# Refining a minibinder against a Flavobacterium aldolase-domain protein

The target is a class II aldolase/adducin N-terminal domain-containing protein from Flavobacterium.

Target sequence, possibly a single domain: MYNLHYHIYQLPQPDIHKKGWYSFCLFNDTSGKSALLLLDASSVEIPKGLNEGIVFSVQEDQLPNQVKESLKKYPLFYQNGHGPFVLGAAQQSDVKKLFEKIGSQINTSYIYKDYLLANFALQLIHFGIKHFVLANAL

Starting binder: MSEVEKDFLILIRKQIKNIEKIVKEAEKMDLDDEEERPIHKYLTKEGIENVEDMFDQLEDIDPEEAKESRKKVEKLMAKLKKFAKQ

Computed backbone of the complex, before any changes:
Amino acid sequence: MYNLHYHIYQLPQPDIHKKGWYSFCLFNDTSGKSALLLLDASSVEIPKGLNEGIVFSVQEDQLPNQVKESLKKYPLFYQNGHGPFVLGAAQQSDVKKLFEKIGSQINTSYIYKDYLLANFALQLIHFGIKHFVLANAL
Amino acid sequence: MSEVEKDFLILIRKQIKNIEKIVKEAEKMDLDDEEERPIHKYLTKEGIENVEDMFDQLEDIDPEEAKESRKKVEKLMAKLKKFAKQ
């Protein structure tokens, strides 16, 4: 199951940060810069200074075990590792494009849209590992 | 191959499998249904773009697996393009 929410003031709301869900949060920080925040069950607190944003959430059981095991290797989730991740201009463009694709599909009633939404979640995971883990390990 | 490249291959393989499922579900679509026709066209477009992107990444990471998978990927692309023409 997948969910997309727009927030005006603070991310995430309790209904978007649920046990058994991953949440991908695109928001502006207090300086007006775009940032990406990843949440899972270990993310019990939300960083201060969030304004408005968009949250895409996916149930953990929508992802294969092999992917979930790969996720555990990387310090992507708030409270256990890293975030929020401030986005540069090219990164912001790439992430905004993904959220636009998610938004165009999530409100449709079509049964096989879930395979596309799963692929967008996998692309966000790939993006996070590539840009926030590998780039910062140097 | 690095550990992170192995994880990227896992992500790539799963995305390709999801597109195979999209094609299987698209074969059940009633193209005479006005609600399903635009969806069919949209899904085949996104499926084609996603397969092309994923295969390009596969070729960059593991050219031998890409060579072994080429026939399967070409068959999948042919199915998507056939649906896009309907």

All structures and binding changes here come from a model's predictions, not from measurements.

## Trial 1: D7M, Q15L and I39M

The starting binder is the first incumbent, the design to beat. What happens with D7M and Q15L in its first helix and I39M in its second?

Result: The modelled interface deteriorates sharply. Binder Asp7 hydrogen-bonds to target Ser70 and Tyr74 and forms a salt bridge with Lys73, whereas methionine offers only packing. Binder Leu15 loses glutamine's hydrogen bonds to target Asn119 and Gln123. These losses probably outweigh a new backbone hydrogen bond between binder Met39 and target Tyr110.

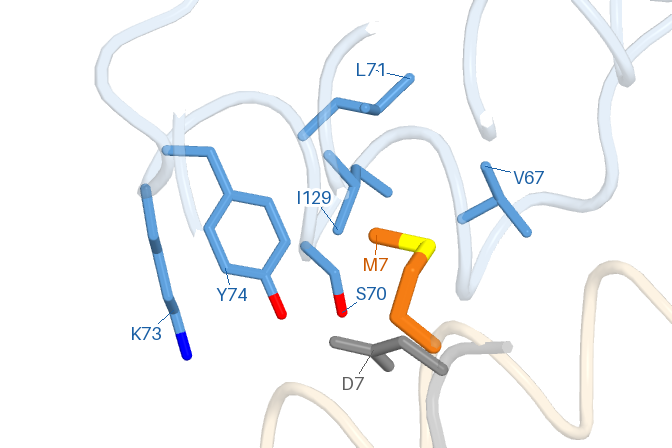
D7M near target Ser70, Lys73 and Tyr74, with the old side chain gray, the new one orange and target residues blue. These views use one predicted model apiece and draw its polar contacts as dashes; some don't hold up in repeat predictions, and the text doesn't count them.

## Trial 2: F8W and E46R

What follows when F8W enlarges a ring and E46R reverses a charge?

Result: Predicted affinity is far lower. Binder Phe8 normally rests against target His126, Ile129, Lys130 and Leu134, where tryptophan may be too bulky. The model cannot place the variant reliably, however, and E46R could also be responsible.

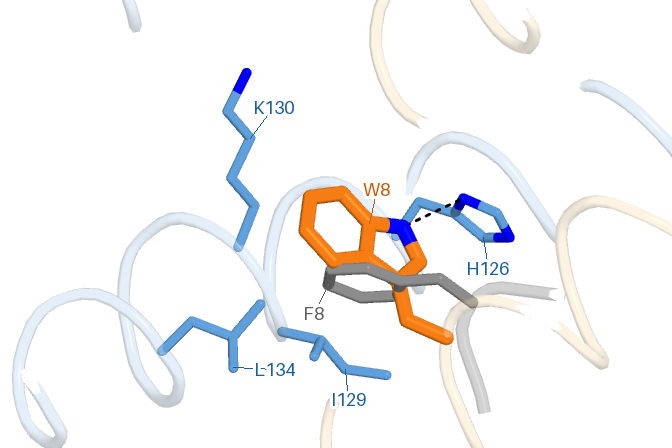
F8W beside target His126, Ile129, Lys130 and Leu134.

## Trial 3: N18F, K21Q and I39L

How do N18F and K21Q in the first helix fare with I39L in the second?

Result: By the model, binding is much less likely. Phenylalanine cannot reproduce the side-chain hydrogen bond from binder Asn18 to target Asn119, and both first-helix replacements alter residues lying against target Tyr115. The new contacts are too uncertain to describe.

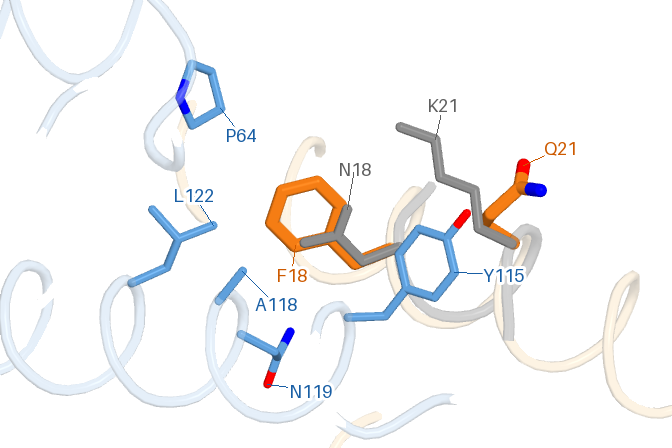
N18F and K21Q near target Tyr115 and Asn119.

## Trial 4: E3R and D7R

What if E3R and D7R turn two acids in the first helix positive?

Result: Predicted affinity falls steeply, and no dependable arrangement emerges. Binder Glu3 and Asp7 both form salt bridges with target Lys73, so the arginines plausibly turn attraction into repulsion.

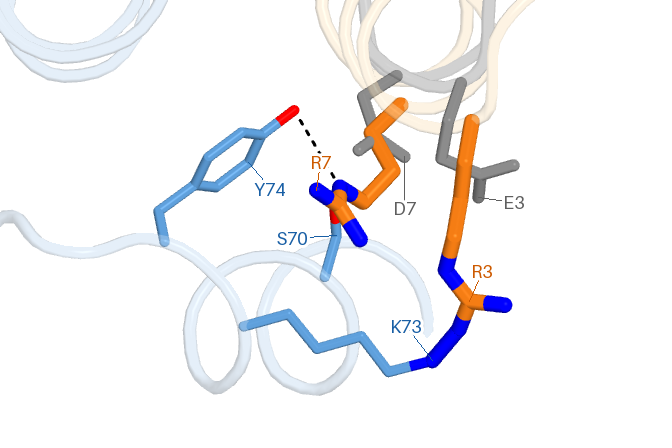
E3R and D7R with target Ser70, Lys73 and Tyr74.

## Trial 5: I10M and I39F

How does the design respond to a flexible chain from I10M and a ring from I39F?

Result: The modelled interface improves, and both replacements enter the incumbent. Binder Met10 keeps contact with target Gln66 and also reaches Val67, while binder Phe39 touches target Thr108 as well as Tyr110. Broader packing from both helices may explain the gain, though their shares cannot be separated. Binder Gln57 also gains a hydrogen bond to target His126.

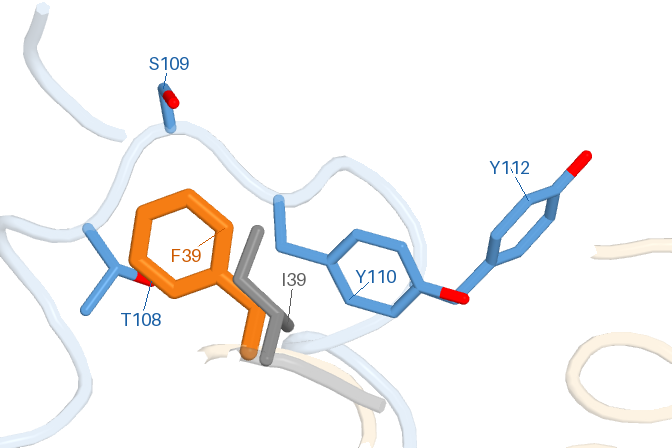
I39F beside target Thr108 and Tyr110.

## Trial 6: D7Y, L11A and E46Y

What comes of swapping acids for rings with D7Y and E46Y while L11A trims a side chain?

Result: The variant is far less likely to bind, by the model, and its position is unresolved. Tyrosines cannot keep the salt bridges to target Lys73 and Lys101. Alanine probably leaves a gap where binder Leu11 meets target Val67, Leu122 and His126.

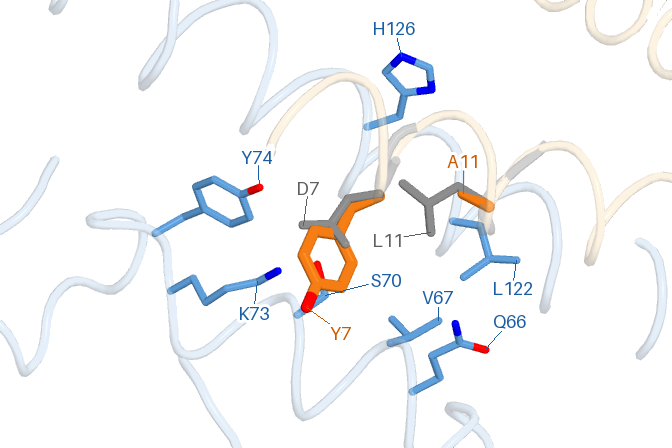
D7Y and L11A laid onto the incumbent's pose, near target Val67, Lys73 and Leu122.

## Trial 7: E3D, M10V and N50H

What happens when E3D and M10V shorten first-helix side chains and N50H adds a ring to the second helix?

Result: Predicted affinity is much lower. Binder Asp3 loses the salt bridge to target Lys73 despite keeping its charge, and binder Val10 no longer reaches target Val67, suggesting that length matters. Binder His50 hydrogen-bonds to target Gln123 instead of Asn119.

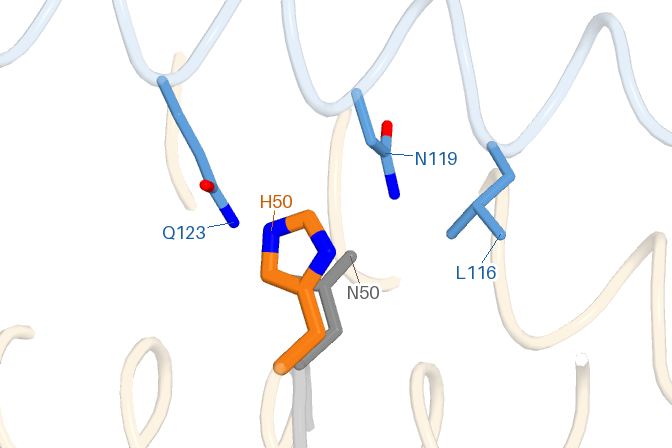
N50H among target Leu116, Asn119 and Gln123.

## Trial 8: F8N, I22L and Q57Y

How do F8N and I22L in the first helix combine with Q57Y in the second?

Result: The modelled interface deteriorates greatly. Small, polar Asn8 on the binder retains target His126 but loses Ile129, Lys130 and Leu134, a likely cost on this largely hydrophobic patch. Binder Leu22 keeps the same partners, and binder Tyr57 adds packing against target His126 and Lys130.

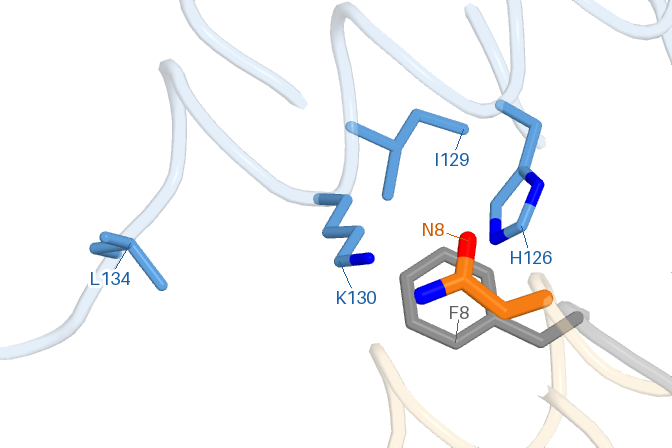
F8N with target His126, Ile129, Lys130 and Leu134.

## Trial 9: F8L, M29G and E49A

What is the effect of shrinking side chains with F8L, the loop replacement M29G, and E49A?

Result: Predicted affinity is lower. Binder Leu8 holds target His126 and Ile129 but releases Lys130 and Leu134. Binder Gly29 gives up contact with target Tyr110, and binder Ala49 loses the salt bridge to target Lys101. Any of these could contribute.

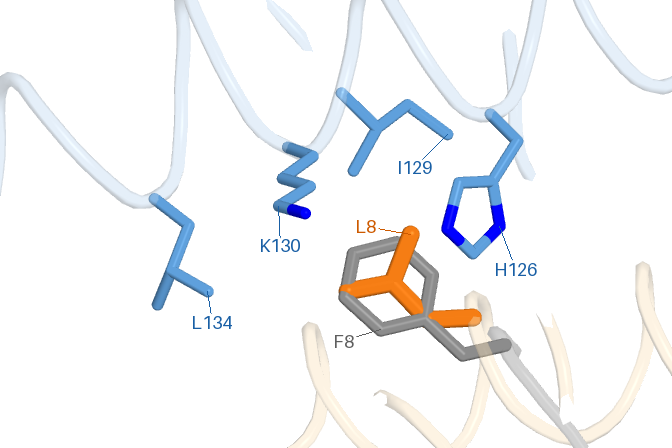
F8L near target His126, Ile129, Lys130 and Leu134.

## Trial 10: Y42V, E49Y and Q57S

What if Y42V, E49Y and Q57S all reshape the second helix?

Result: The model finds binding far less likely. Binder Val42 loses tyrosine's hydrogen bond to target Ser104 and only grazes Gln105. Binder Tyr49 trades the salt bridge with target Lys101 for packing and a hydrogen bond to the backbone of target Asp94, apparently too little compensation. Binder Ser57 still bonds to target His126.

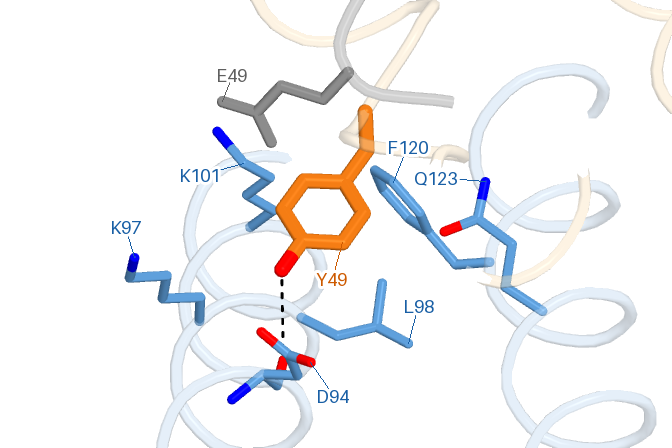
E49Y near target Asp94, Lys97, Leu98 and Lys101, with the old binder laid onto the new pose.

## Trial 11: Q15E and M29P

How does the binder take a new charge from Q15E and a loop proline from M29P?

Result: Predicted affinity drops a long way, with no trustworthy placement. Glutamate lacks the side-chain hydrogen-bond donor that binder Gln15 offers near target Asn119 and Gln123. Proline may also distort the loop where binder Met29 meets target Tyr110.

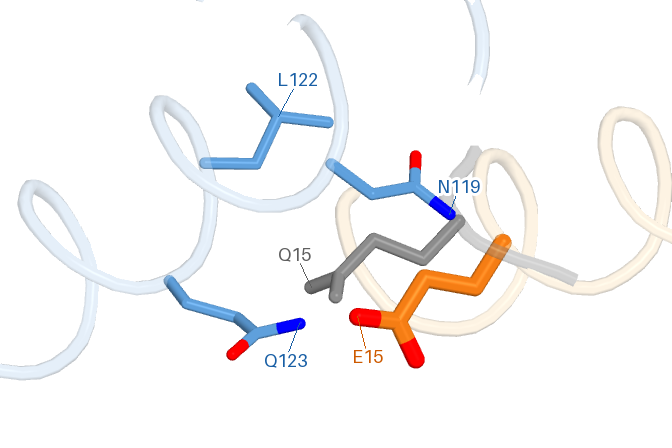
Q15E laid onto the incumbent's pose, beside target Asn119, Leu122 and Gln123.

## Trial 12: F39K and L43M

What do F39K and L43M do on neighboring turns of the second helix?

Result: The modelled interface deteriorates markedly. Both new side chains still touch target Tyr110, but binder Lys39 loses target Thr108 and binder Met43 loses target Leu116. Flexible chains, one of them charged, may cover this surface less well than a ring and a branched chain.

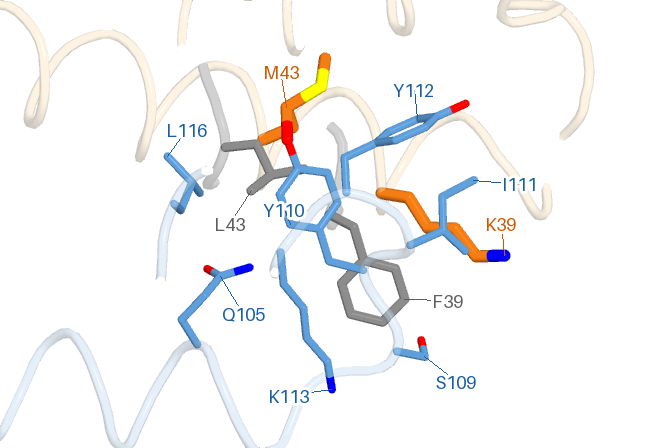
F39K and L43M near target Tyr110, Tyr112 and Leu116.

## Trial 13: D7H, L43F and N50W

What happens when D7H, L43F and N50W each introduce a ring?

Result: Binding becomes much less likely, by the model. The replacements remove the binder's Asp7 charge near target Lys73 and its Asn50 amide near target Asn119. Crowding is also possible, but the predicted complex is too uncertain to show it.

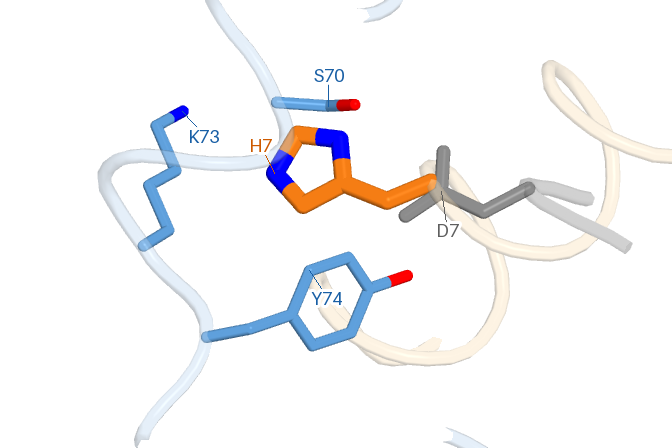
D7H beside target Ser70, Lys73 and Tyr74.

## Trial 14: V4I, M29Y and L43K

How do V4I, M29Y and L43K fare, spread over two helices and the loop between them?

Result: Predicted affinity is far lower, and the binder finds no clear seat. Binder Leu43 lies against target Tyr110 and Leu116, where partly burying a lysine could be costly. The other replacements enlarge residues already touching the target and may contribute.

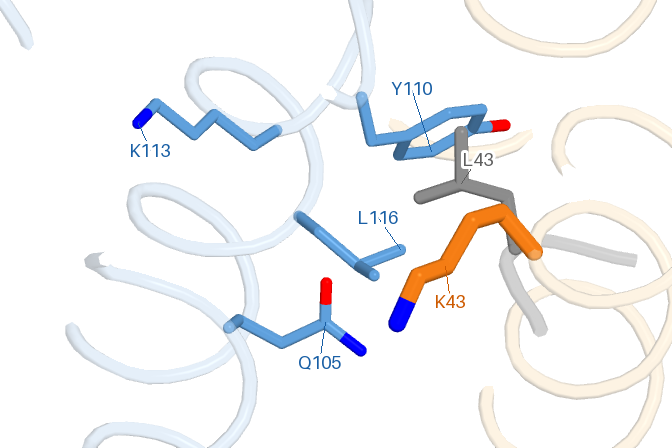
L43K near target Tyr110, Lys113 and Leu116.

## Trial 15: E3L and L11F

What if E3L removes a charge from the first helix while L11F adds bulk?

Result: The modelled interface deteriorates severely, leaving the new contacts unknown. Binder Leu3 cannot form a salt bridge with target Lys73, and binder Phe11 may overfill the space beside target Val67 and Leu122.

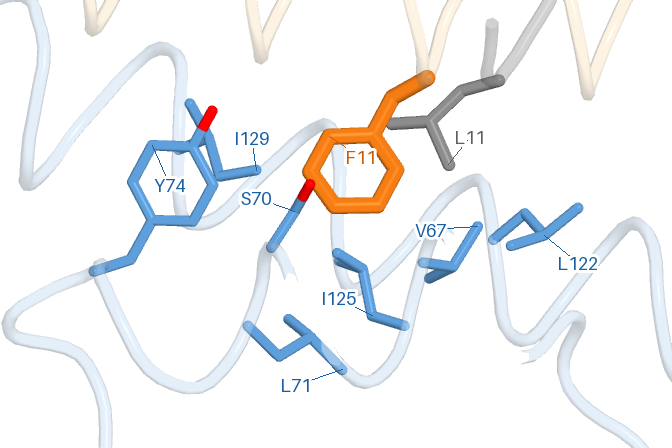
L11F among target Val67, Leu122, Ile125 and Ile129.

## Trial 16: D7E, L11V and L43I

What follows from D7E, L11V and L43I, which each keep their chemical class?

Result: Predicted affinity is much lower, without a reliable bound structure. Glutamate may overshoot the hydrogen bonds that binder Asp7 makes to target Ser70 and Tyr74. Valine and isoleucine branch closer to the backbone than leucine, which could disturb packing or the helices themselves.

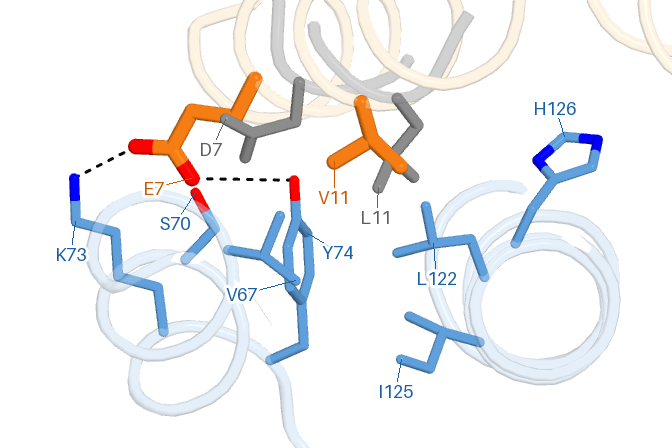
D7E and L11V near target Val67, Ser70, Lys73 and Tyr74.

## Trial 17: M10L, Q15N and E46V

How does the design fare with the shorter side chains of M10L, Q15N and E46V?

Result: It is far less likely to bind, by the model, which cannot settle on a placement. Binder Asn15 may fall short of glutamine's contacts with target Asn119 and Leu122, and binder Val46 cannot keep the salt bridge to target Lys101. The effect of M10L cannot be read separately.

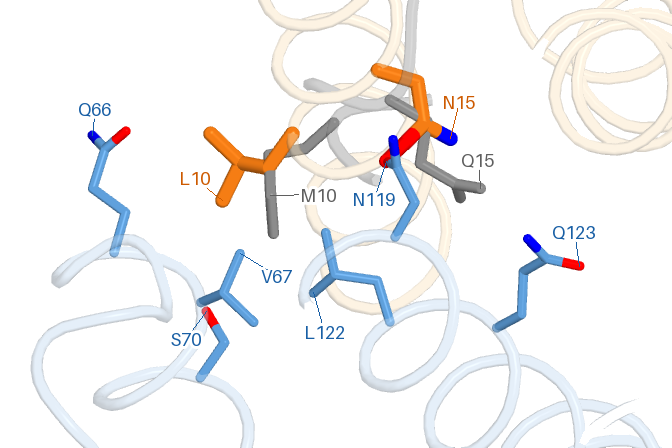
M10L and Q15N with target Gln66, Val67, Asn119 and Gln123.

## Trial 18: F8M, I22F and Q57E

What happens when F8M removes a ring, I22F adds one and Q57E introduces a charge?

Result: Predicted affinity is about unchanged, so the incumbent stays. Binder Met8 loses target Ile129, while binder Phe22 exchanges target Leu116 for Tyr110 and Tyr112. Binder Glu57 swaps a hydrogen bond to target His126 for a salt bridge with Lys130. Gains and losses may roughly cancel.

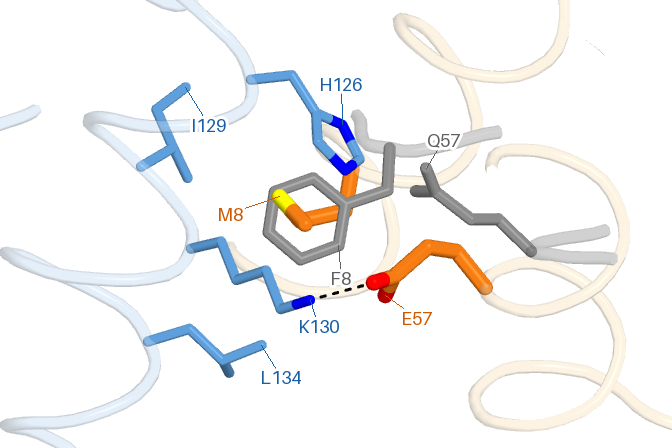
F8M and Q57E beside target His126, Ile129 and Lys130.

## Trial 19: F8L, M10L and Y42F

What comes of placing leucines with F8L and M10L while Y42F removes a hydroxyl?

Result: The modelled interface improves, and this variant becomes the incumbent. Binder Phe42 gives up the hydrogen bond to target Ser104 but now nestles against Tyr110 and Leu116 as well as Gln105. Nearby, binder Glu46 gains a hydrogen bond to target Gln105.

Binder Leu10 keeps methionine's partners, and binder Leu8 loses target Lys130 and Leu134. Repacking around position 42 is thus a plausible source of the gain, though no variant isolates it. F8L and M10L each appear in an earlier losing variant, so a combination's outcome need not hold for its members.

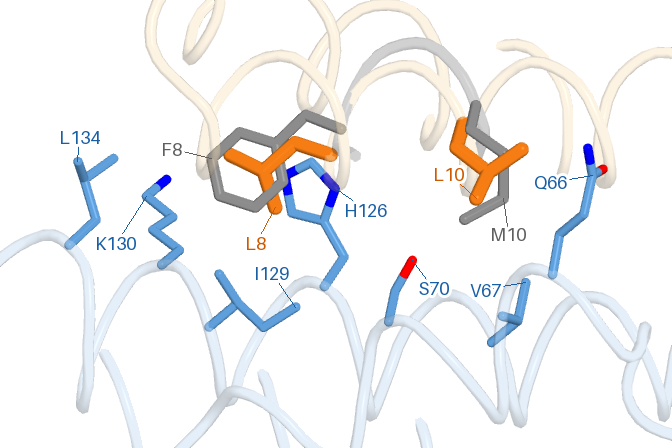
F8L and M10L near target Gln66, Val67, His126 and Ile129.

## The final design: F8L, I10L, I39F and Y42F

The best design comes from trial 19, and its predicted affinity is far higher than the starting binder's. It retains I39F from trial 5, while position 10 passes through methionine to leucine. The model is confident of its interface.

Final binder: MSEVEKDLLLLIRKQIKNIEKIVKEAEKMDLDDEEERPFHKFLTKEGIENVEDMFDQLEDIDPEEAKESRKKVEKLMAKLKKFAKQ

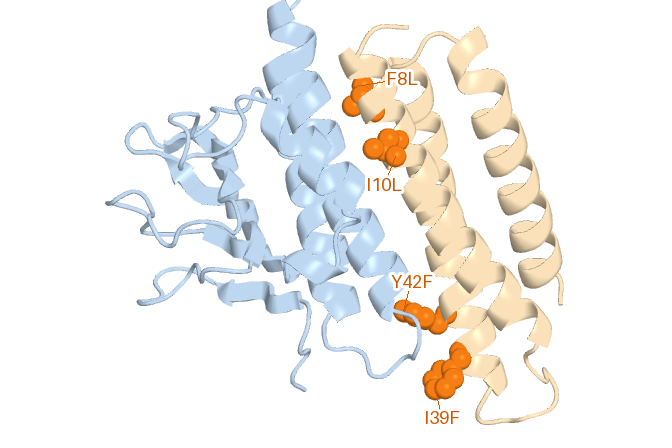
The final complex, with the target pale blue, the binder pale orange and side chains that differ from the start as orange spheres.

## What this target wants from a binder

Every trial combines replacements, so preferences at single positions are inferences.

On the binder's first helix, the predictions favor precisely sized polar residues: Glu3 and Asp7 facing target Lys73, and Gln15 and Asn18 facing target Asn119. Between them they favor medium-sized hydrophobic residues, with Leu11 against target Val67 and His126, and leucine or methionine at position 10. Position 8 accommodates leucine, methionine or phenylalanine.

On the second helix, they favor Phe39, Phe42 and Leu43 over the target's Tyr110, Tyr112 and Leu116, supported by hydrogen bonds from binder Glu46 and Asn50.

The predictions argue against positive charge at binder positions 3, 7, 39 and 43, and against asparagine or tryptophan at position 8. Every variant replacing binder Glu3, Asp7, Leu11, Gln15, Leu43 or Glu46 fares far worse in the model, even where the replacement is chemically similar, so these are best kept.